Designing a minibinder against a DUF6511 domain-containing protein

The target was a DUF6511 domain-containing protein from Phyllobacteriaceae, or possibly one domain of it. Its site combined a largely hydrophobic helical surface with neighboring loops that offered charged side chains and exposed backbone.

The target sequence was: MRAAITRFNDAVCACCGRTATGFGYAPKAGQPIAWVCDDEGCLQVAKNSYALKQDEFTRCESRAAGRGGEEGGAFLDSIGETDLAKLTPDQWFEFCRRIVAGYRKGLIDELQNEAPF

The starting binder, 66 residues long, met the site mainly through the first two of its three helices: MSEDELALAFRVLLIVFSYRLKRNGSKNARRALRSLEERFERLYEDGYISDDTFRRFRAEIRAVLS

Structure prediction before any mutation:
């Protein structure tokens, strides 16, 4: 399963995939940095995102992506359309917005629920 | 909607449809991925996404469908 975001990229929030703002977490100098956006929820879980092994992070992302898919599907149901190619530009952008919102919320929830050892 | 957020939406959709395709060989998931590629091409033609973004995501969709 391919990841939606790349952790340790200075352009990408390790906790929600939005644009990073130059803040990040690393346990010590010389280690890769889990960069974050300026959302307080993302800053609070940056250490948890850093601590996950890649396969664990990918599983969290897959569950979060599922929540995004549910949000997008609900939108499509509400307008009675099942063919993505037929959406108007406004409908397409709203669909994408709901996908992203559901994914972000789901991923932050997943990262909040990870217990440190 | 920014290009970065649109790119994130596409990556999330790839996860969703790739999982459904892998899990049960869904013909609906395969059709959705083709529809996603068609939409992405139109966005590129209309100037919403860069050439690098378009080529990268097209390659990702095609790799999933192969």
């Amino acid at each position: 399963m391919r990841a939606a975001i790349t952790r340790f990229n200075d352009a990408v929030c390790a906790c929600c995939g939005r644009t990073a703002t130059g803040f990040g977490y690393a346990p010590k100098a010389g280690q890769p940095i889990a960069w974050v956006c300026d959302d307080e929820g993302c800053l609070q879980v940056a250490k948890n995102s850093y601590a996950l092994k890649q396969d664990e992070f990918t599983r969290c992302e897959s569950r979060a992506a599922g929540r995004g898919g549910e949000e997008g599907g609900a939108f499509l149901d509400s307008i009675g359309e099942t063919d993505l190619a037929k959406l108007t530009p406004d409908q397409w952008f709203e669909f994408c917005r709901r996908i992203v919102a559901g994914y972000r919320k789901g991923l932050i929830d997943e990262l909040q629920n990870e217990a440190p050892f | 909607m920014s290009e970065d957020e649109l790119a994130l939406a596409f990556r999330v959709l790839l996860i969703v449809f790739s999982y459904r395709l892998k899990r049960n060989g869904s013909k609906n998931a395969r059709r959705a991925l083709r529809s996603l590629e068609e939409r992405f091409e139109r966005l590129y033609e209309d100037g919403y996404i860069s050439d690098d973004t378009f080529r990268r995501f097209r390659a990702e969709i095609r790799a999933v469908l192969s």

None of these binders was made or tested, so all structures and binding effects are predictions. Each step applied substitutions to the best design so far.

1. The first step put glutamine in place of Arg31 and tyrosine in place of Leu36, both in the binder's second helix. Arg31 had no stable contact, while Leu36 rested against target Trp92. When the pair was introduced, predicted binding declined, and the starting design stayed. Tyr36 still met Trp92, but binder Ser35 lost its hydrogen bond to target Asp83, perhaps because the larger ring shifted the helix.

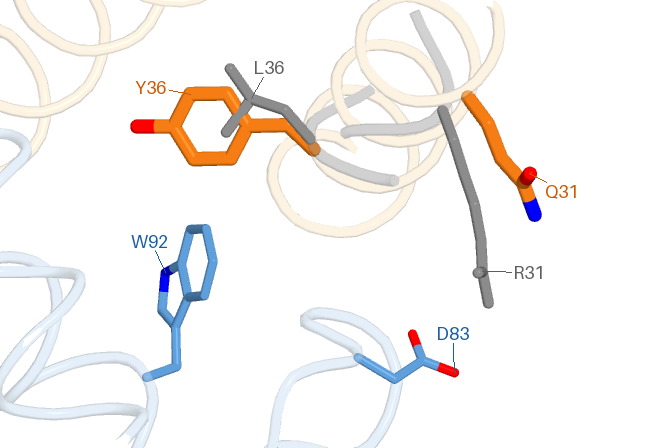
Tyrosine replaces Leu36 and glutamine replaces Arg31, with old side chains gray, new ones orange, and target Asp83 and Trp92 blue. Each close-up shows one of several predicted models, with close polar atoms joined by dashes; the discussion ignores those that don't recur across predictions.

2. Next came lysine in place of both Leu36 and Arg39. Both old residues touched target Trp92, and Arg39 also hydrogen-bonded to the target backbone at Leu84, Ala85 and Leu87. The pair was worth a look, because it severely impaired predicted binding. No reliable pose emerged, and it was dropped. A charge in leucine's hydrophobic niche was one plausible cause.

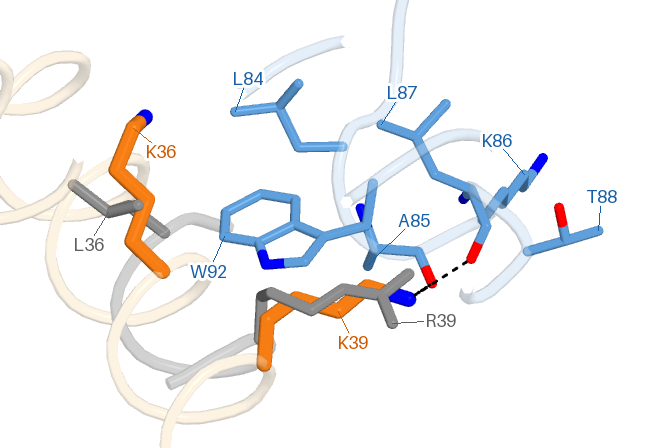
Lysines replace Leu36 and Arg39, shown with target Leu84, Ala85, Leu87 and Trp92.

3. This step put leucine in place of Met1, which lay against target Phe93 and Cys96, and phenylalanine in place of Leu13, which met target Phe95 and Ile99 from the first helix. What happened to predicted binding was that it fell sharply. The binder could not be placed with confidence, and neither substitution survived. The ring may have crowded the interface, though losing methionine could also have mattered.

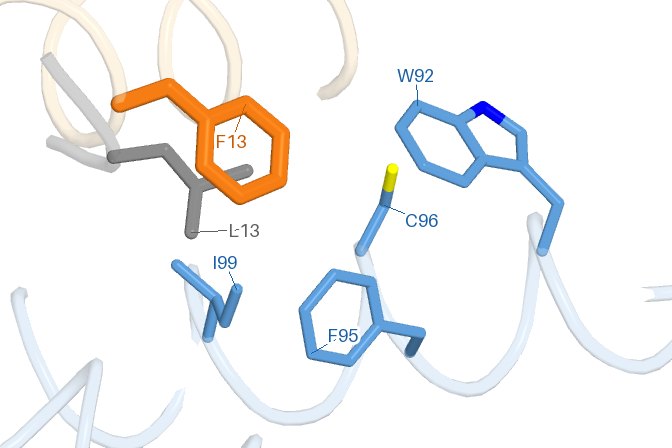
Phenylalanine replaces Leu13, shown with target Trp92, Phe95, Cys96 and Ile99.

4. Glutamine went in place of Arg39, which gripped the target's loop backbone, and histidine in place of Tyr48, a binder loop residue against target Phe93. When these were introduced, predicted binding improved, giving a new best design so far. Gln39 kept the hydrogen bonds to Leu84 and Leu87, and His48 still met Phe93. Binder Leu13 gained target Trp92, while Ser35 traded its Asp83 bond for contact with Leu84 and Ala85. The smaller side chains may have allowed a closer fit.

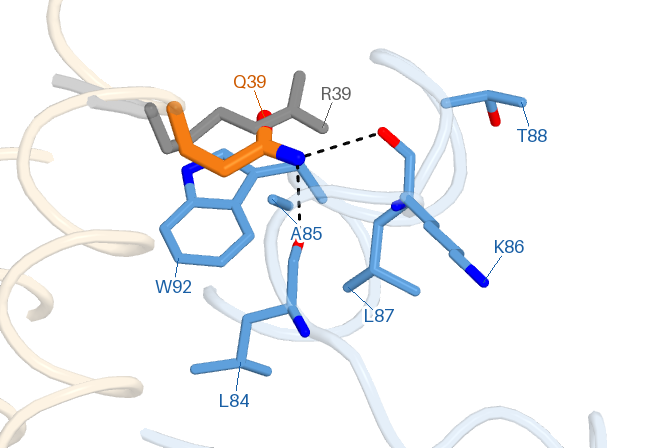
Glutamine replaces Arg39, shown with target Leu84, Ala85, Leu87 and Trp92.

5. Then came isoleucine in place of Leu36, beside target Trp92, and leucine in place of Arg42, which hydrogen-bonded to the backbone of target Ala85. The pair deserved a look, because it left predicted binding about the same. Ile36 added target Leu84, Leu42 made no lasting contact, and binder Gln39 picked up the Ala85 bond. Gains and losses may have cancelled, and the pair was not kept.

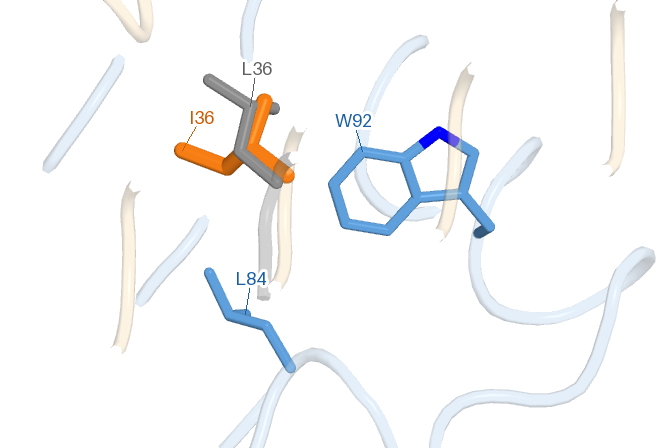
Isoleucine replaces Leu36, shown with target Leu84 and Trp92.

6. In the first helix, alanine went in place of Leu13, which touched target Trp92, Phe95 and Ile99, and threonine in place of Ile15, which touched target Met1 and Ala65. What predicted binding did was stay roughly put, so neither was retained. Ala13 only grazed Ile99, and Thr15 kept both partners. Binder Ala9 and Val16 gained target Ile99 and Gly69, respectively, possibly compensating for the missing leucine.

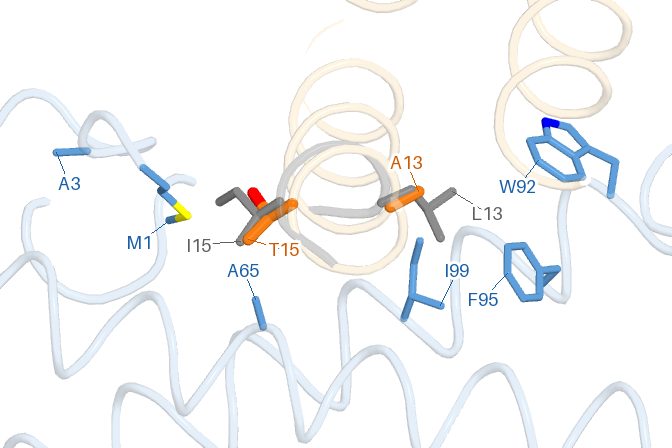
Alanine replaces Leu13 and threonine replaces Ile15, shown with target Met1, Ala65, Trp92, Phe95 and Ile99.

7. At opposite ends of that helix, glutamate went in place of Asp4, which brushed target Thr19, and arginine in place of Tyr19, which by then had no consistent partner. When they were introduced, predicted binding improved, and both were carried forward. Arg19 hydrogen-bonded to target Ser62, while Glu4 had no stable contact. The new bond was a plausible reason, although neither substitution was tried alone.

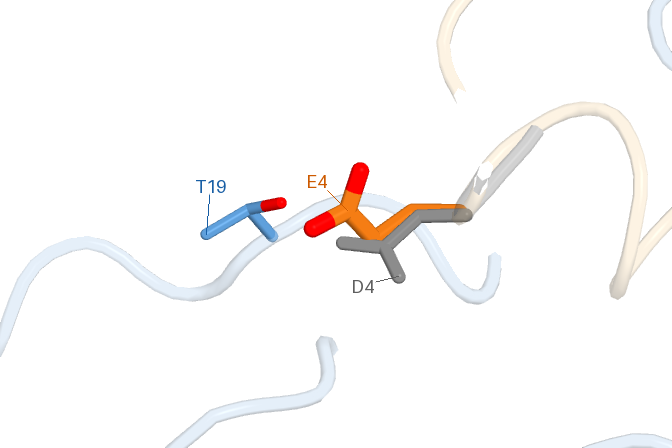
Glutamate replaces Asp4, shown with target Thr19.

8. This step put glutamine in place of Ala9, which sat against target Cys96, and serine in place of Ala32, which just reached target Leu84. It merited a look, because it greatly impaired predicted binding. There was no dependable pose, and the pair was discarded. Position 9 may have had too little room for a long polar side chain.

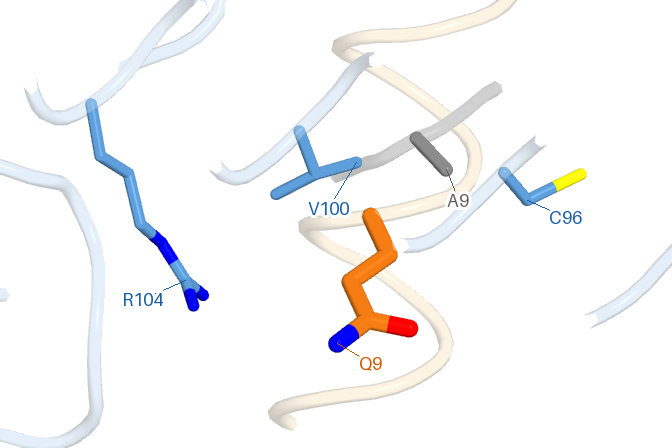
Glutamine replaces Ala9, shown with target Cys96, Val100 and Arg104.

9. Glutamate went in place of Val12, nestled among target Ala65, Ile99 and Tyr103, and lysine in place of Glu60, a third-helix residue then without a regular partner. What happened to predicted binding was that it dropped steeply. No convincing pose remained, and both were set aside. Burying a carboxylate in a hydrophobic pocket was the likelier cost.

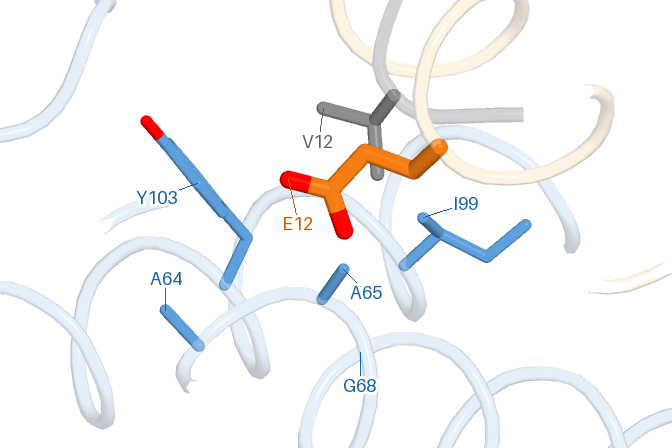
Glutamate replaces Val12, shown with target Ala65, Ile99 and Tyr103.

10. Next were isoleucine in place of Leu13, against target Trp92, Phe95 and Ile99, and tyrosine in place of Phe17, against target Leu84. When these entered the best design so far, predicted binding declined, and neither stayed. Tyr17 still met Leu84, but Ile13 missed Trp92, and binder Phe40 lost it too. Poorer packing around that tryptophan may have been responsible.

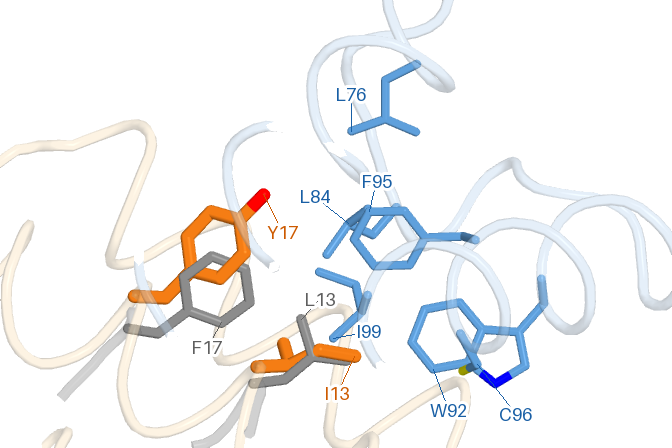
Isoleucine replaces Leu13 and tyrosine replaces Phe17, shown with target Leu84, Trp92, Phe95 and Ile99.

11. Leucine went in place of Gln39, which bonded to the backbone of target Leu84 and Leu87, and valine in place of the still unengaged Glu60. The pair was worth examining, because it impaired predicted binding, and it was dropped. Leu39 touched the same loop without hydrogen bonds, while binder Leu6, Leu43 and His48 lost target Phe93. Covering polar backbone with a nonpolar group may have been costly, as may the shifted packing.

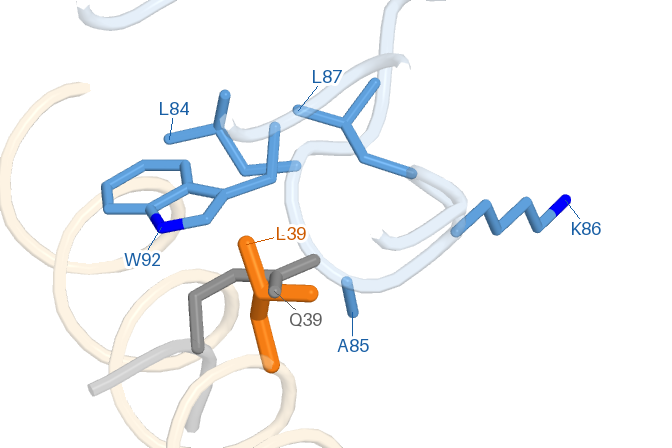
Leucine replaces Gln39, shown with target Leu84, Leu87 and Trp92.

12. This step put asparagine in place of Ile15, then touching target Ala4 and Ala65, and threonine in place of Leu43, which met target Trp92 and Phe93 from the second helix. What happened to predicted binding was that it went up, making this the best design so far. Asn15 lay against target Met1 and Ala65, Thr43 hydrogen-bonded to Trp92, and binder Ser35 regained its bond to target Asp83. These polar contacts may have outweighed lost packing, including that of binder Leu13 and Leu36 against Trp92.

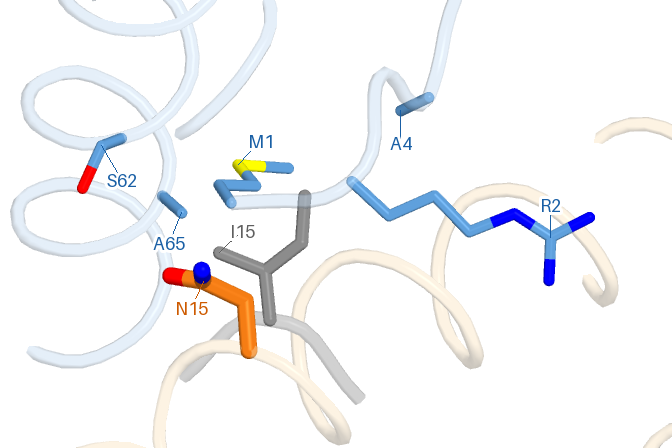
Asparagine replaces Ile15, shown with target Met1, Ala4 and Ala65.

13. Glutamate went in place of Arg11, which touched target Ala4 and the like-charged Arg2, and arginine in place of Glu38, which skimmed target Ala85. When both reversals were introduced, predicted binding declined, and they were not kept. Glu11 formed a salt bridge with Arg2, and Arg38 stayed marginal. Binder Arg56 now approached Arg2 and may have repelled it, but the contacts did not clearly explain the result.

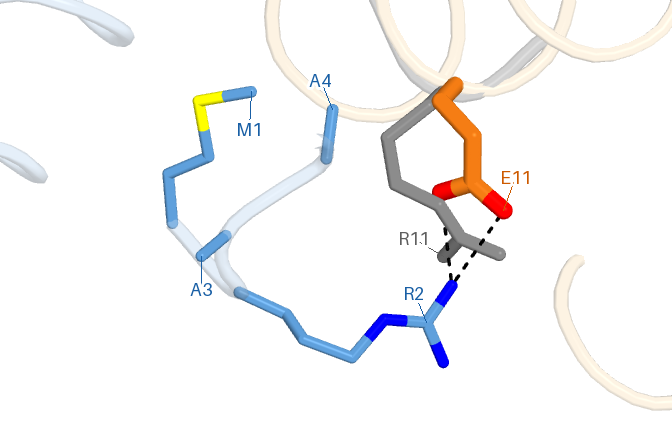
Glutamate replaces Arg11, shown with target Arg2 and Ala4.

14. Tryptophan went in place of both Glu5, then salt-bridged to target Arg104, and Leu13, against target Phe95 and Ile99. The pair deserved attention, because it badly impaired predicted binding, and it was discarded. Trp5 lay against target Arg18, Val100 and Arg104, while Trp13 added target Gly69 and Gly72. The extra contact apparently could not repay a lost salt bridge, crowding at position 13, or both.

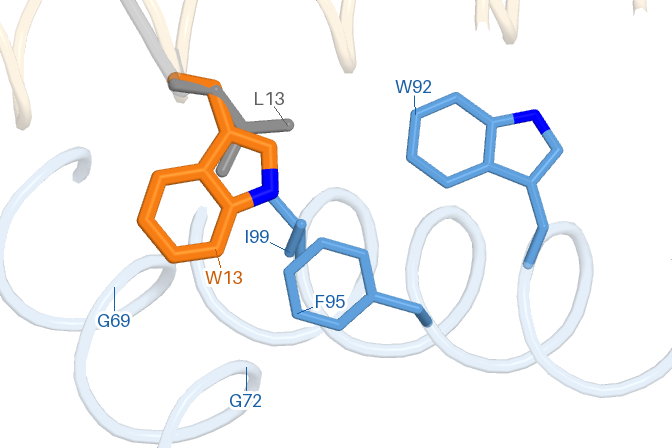
Tryptophan replaces Leu13, shown with target Gly69, Gly72, Phe95 and Ile99.

15. Then came aspartate in place of Glu4, by now hydrogen-bonded to target Thr19, and tyrosine in place of Arg42, bonded to the backbone of target Ala85. What predicted binding did was go down, so neither was retained. Asp4 kept its bond, whereas Tyr42 hardly reached Ala85. That loss may have mattered because, unlike in step 5, binder Gln39 did not take over the bond.

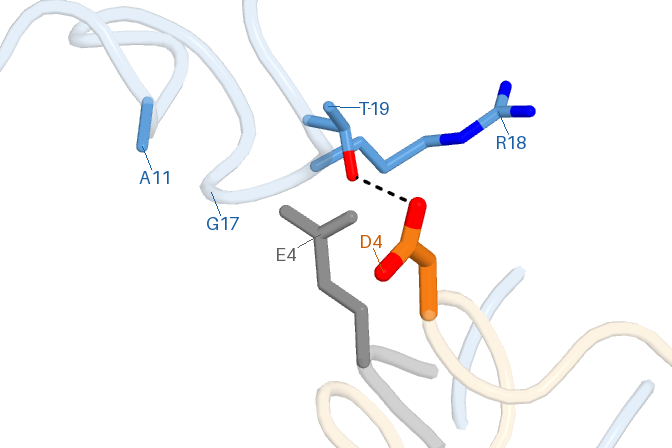
Aspartate replaces Glu4, shown with target Gly17, Arg18 and Thr19.

16. Isoleucine went in place of Leu8, against target Val100 and Tyr103, and glycine in place of Gln39, which held the target's loop backbone and touched Trp92. When these were introduced, predicted binding held about steady, and the best design so far stood. Ile8 added target Ile5, while Gly39 lost the hydrogen bonds. Either the added packing compensated, or those bonds mattered less than they appeared to.

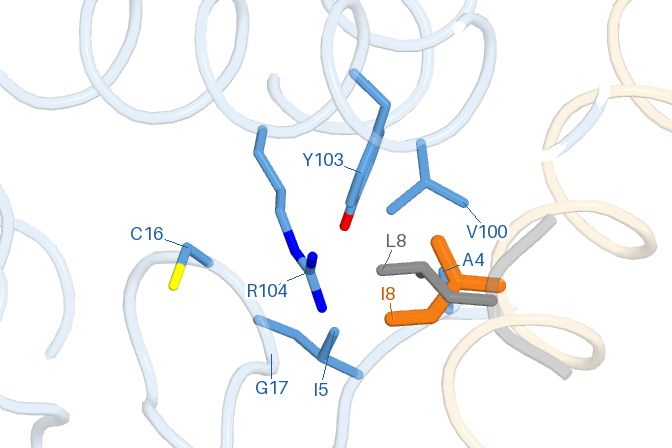
Isoleucine replaces Leu8, shown with target Ile5, Val100 and Tyr103.

17. In the second helix, glutamate went in place of Ala32 and proline in place of Leu36, where the old residues lightly touched target Leu84 and Trp92, respectively. The pair was worth a look, because it sharply impaired predicted binding, and it was dropped. Pro36 met Leu84, Glu32 found no stable partner, and binder Arg11 and Asn15 lost contacts near the target's amino terminus. Proline, lacking a backbone amide hydrogen, may have distorted the helix.

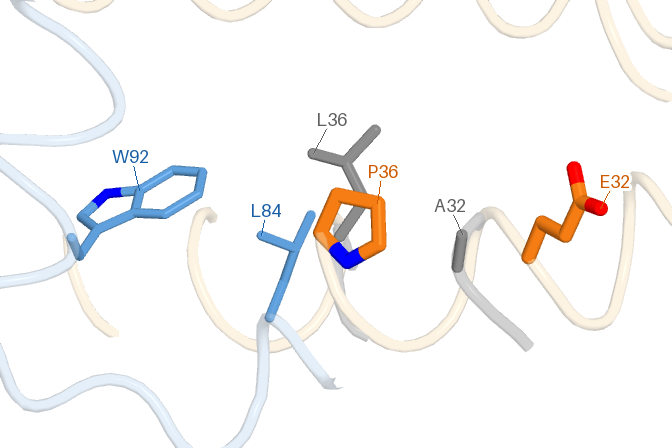
Glutamate replaces Ala32 and proline replaces Leu36, shown with target Leu84 and Trp92.

18. Lysine went in place of Glu5, the salt-bridge partner of target Arg104, and phenylalanine in place of Leu6, against target Phe93 and Cys96. What happened to predicted binding was that it went down, and neither was kept. Lys5 merely brushed target Val100, Phe6 kept both partners, and binder Met1 lost Phe93. As in step 14, the missing salt bridge was a likely contributor.

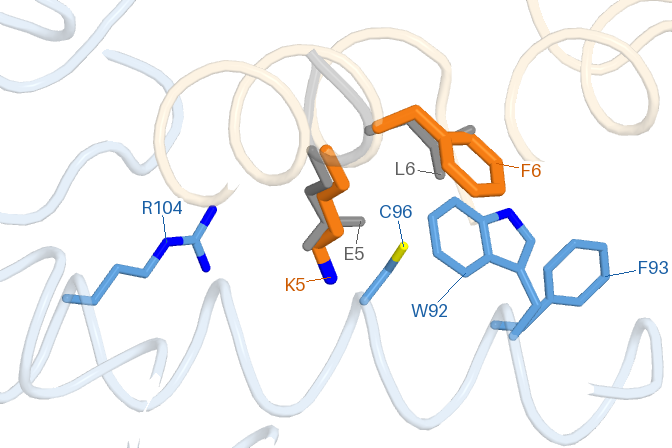
Lysine replaces Glu5 and phenylalanine replaces Leu6, shown with target Phe93, Cys96 and Arg104.

The best design overall came from step 12 and carried Glu4, Asn15, Arg19, Gln39, Thr43 and His48. It was predicted to bind far better than the start, with a confidently modelled interface.

Its sequence was: MSEEELALAFRVLLNVFSRRLKRNGSKNARRALRSLEEQFERTYEDGHISDDTFRRFRAEIRAVLS

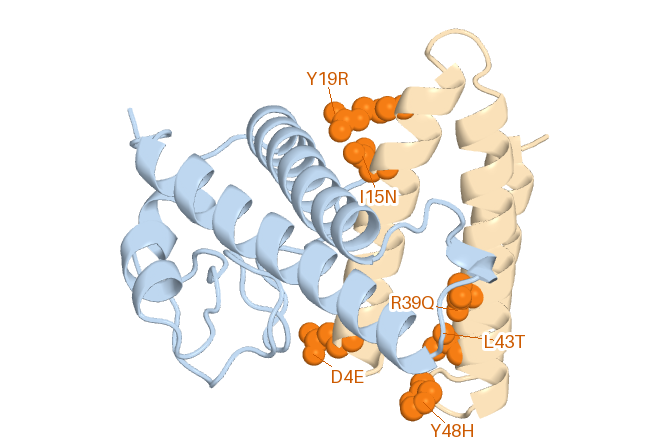
The whole final complex shows the target in pale blue, the binder in pale orange, and side chains that differ from the start as orange spheres.

What did this target want? Because substitutions came in pairs, lessons about single positions remained inferences. The predictions favored a hydrophobic face on the binder's first helix, with Leu6, Leu8, Ala9, Val12 and Leu13 covering the target helix from Phe93 to Tyr103, and Val16 and Phe17 meeting target Ala65 and Leu84. They favored a small residue at position 9, a nonpolar one at 12, and leucine or alanine over an aromatic ring at 13.

Around target Trp92 and the preceding loop, they favored leucine or isoleucine at binder position 36, along with neutral hydrogen-bonding side chains such as Gln39 and Thr43, though glycine at 39 was tolerated alongside Ile8. At the rim, they favored an acidic residue at binder position 5 for target Arg104, and polar residues at 15 and 19, the latter reaching target Ser62. The things to avoid, on these predictions, were charge in the hydrophobic center, extra bulk in already filled spaces, and proline within a contacting helix.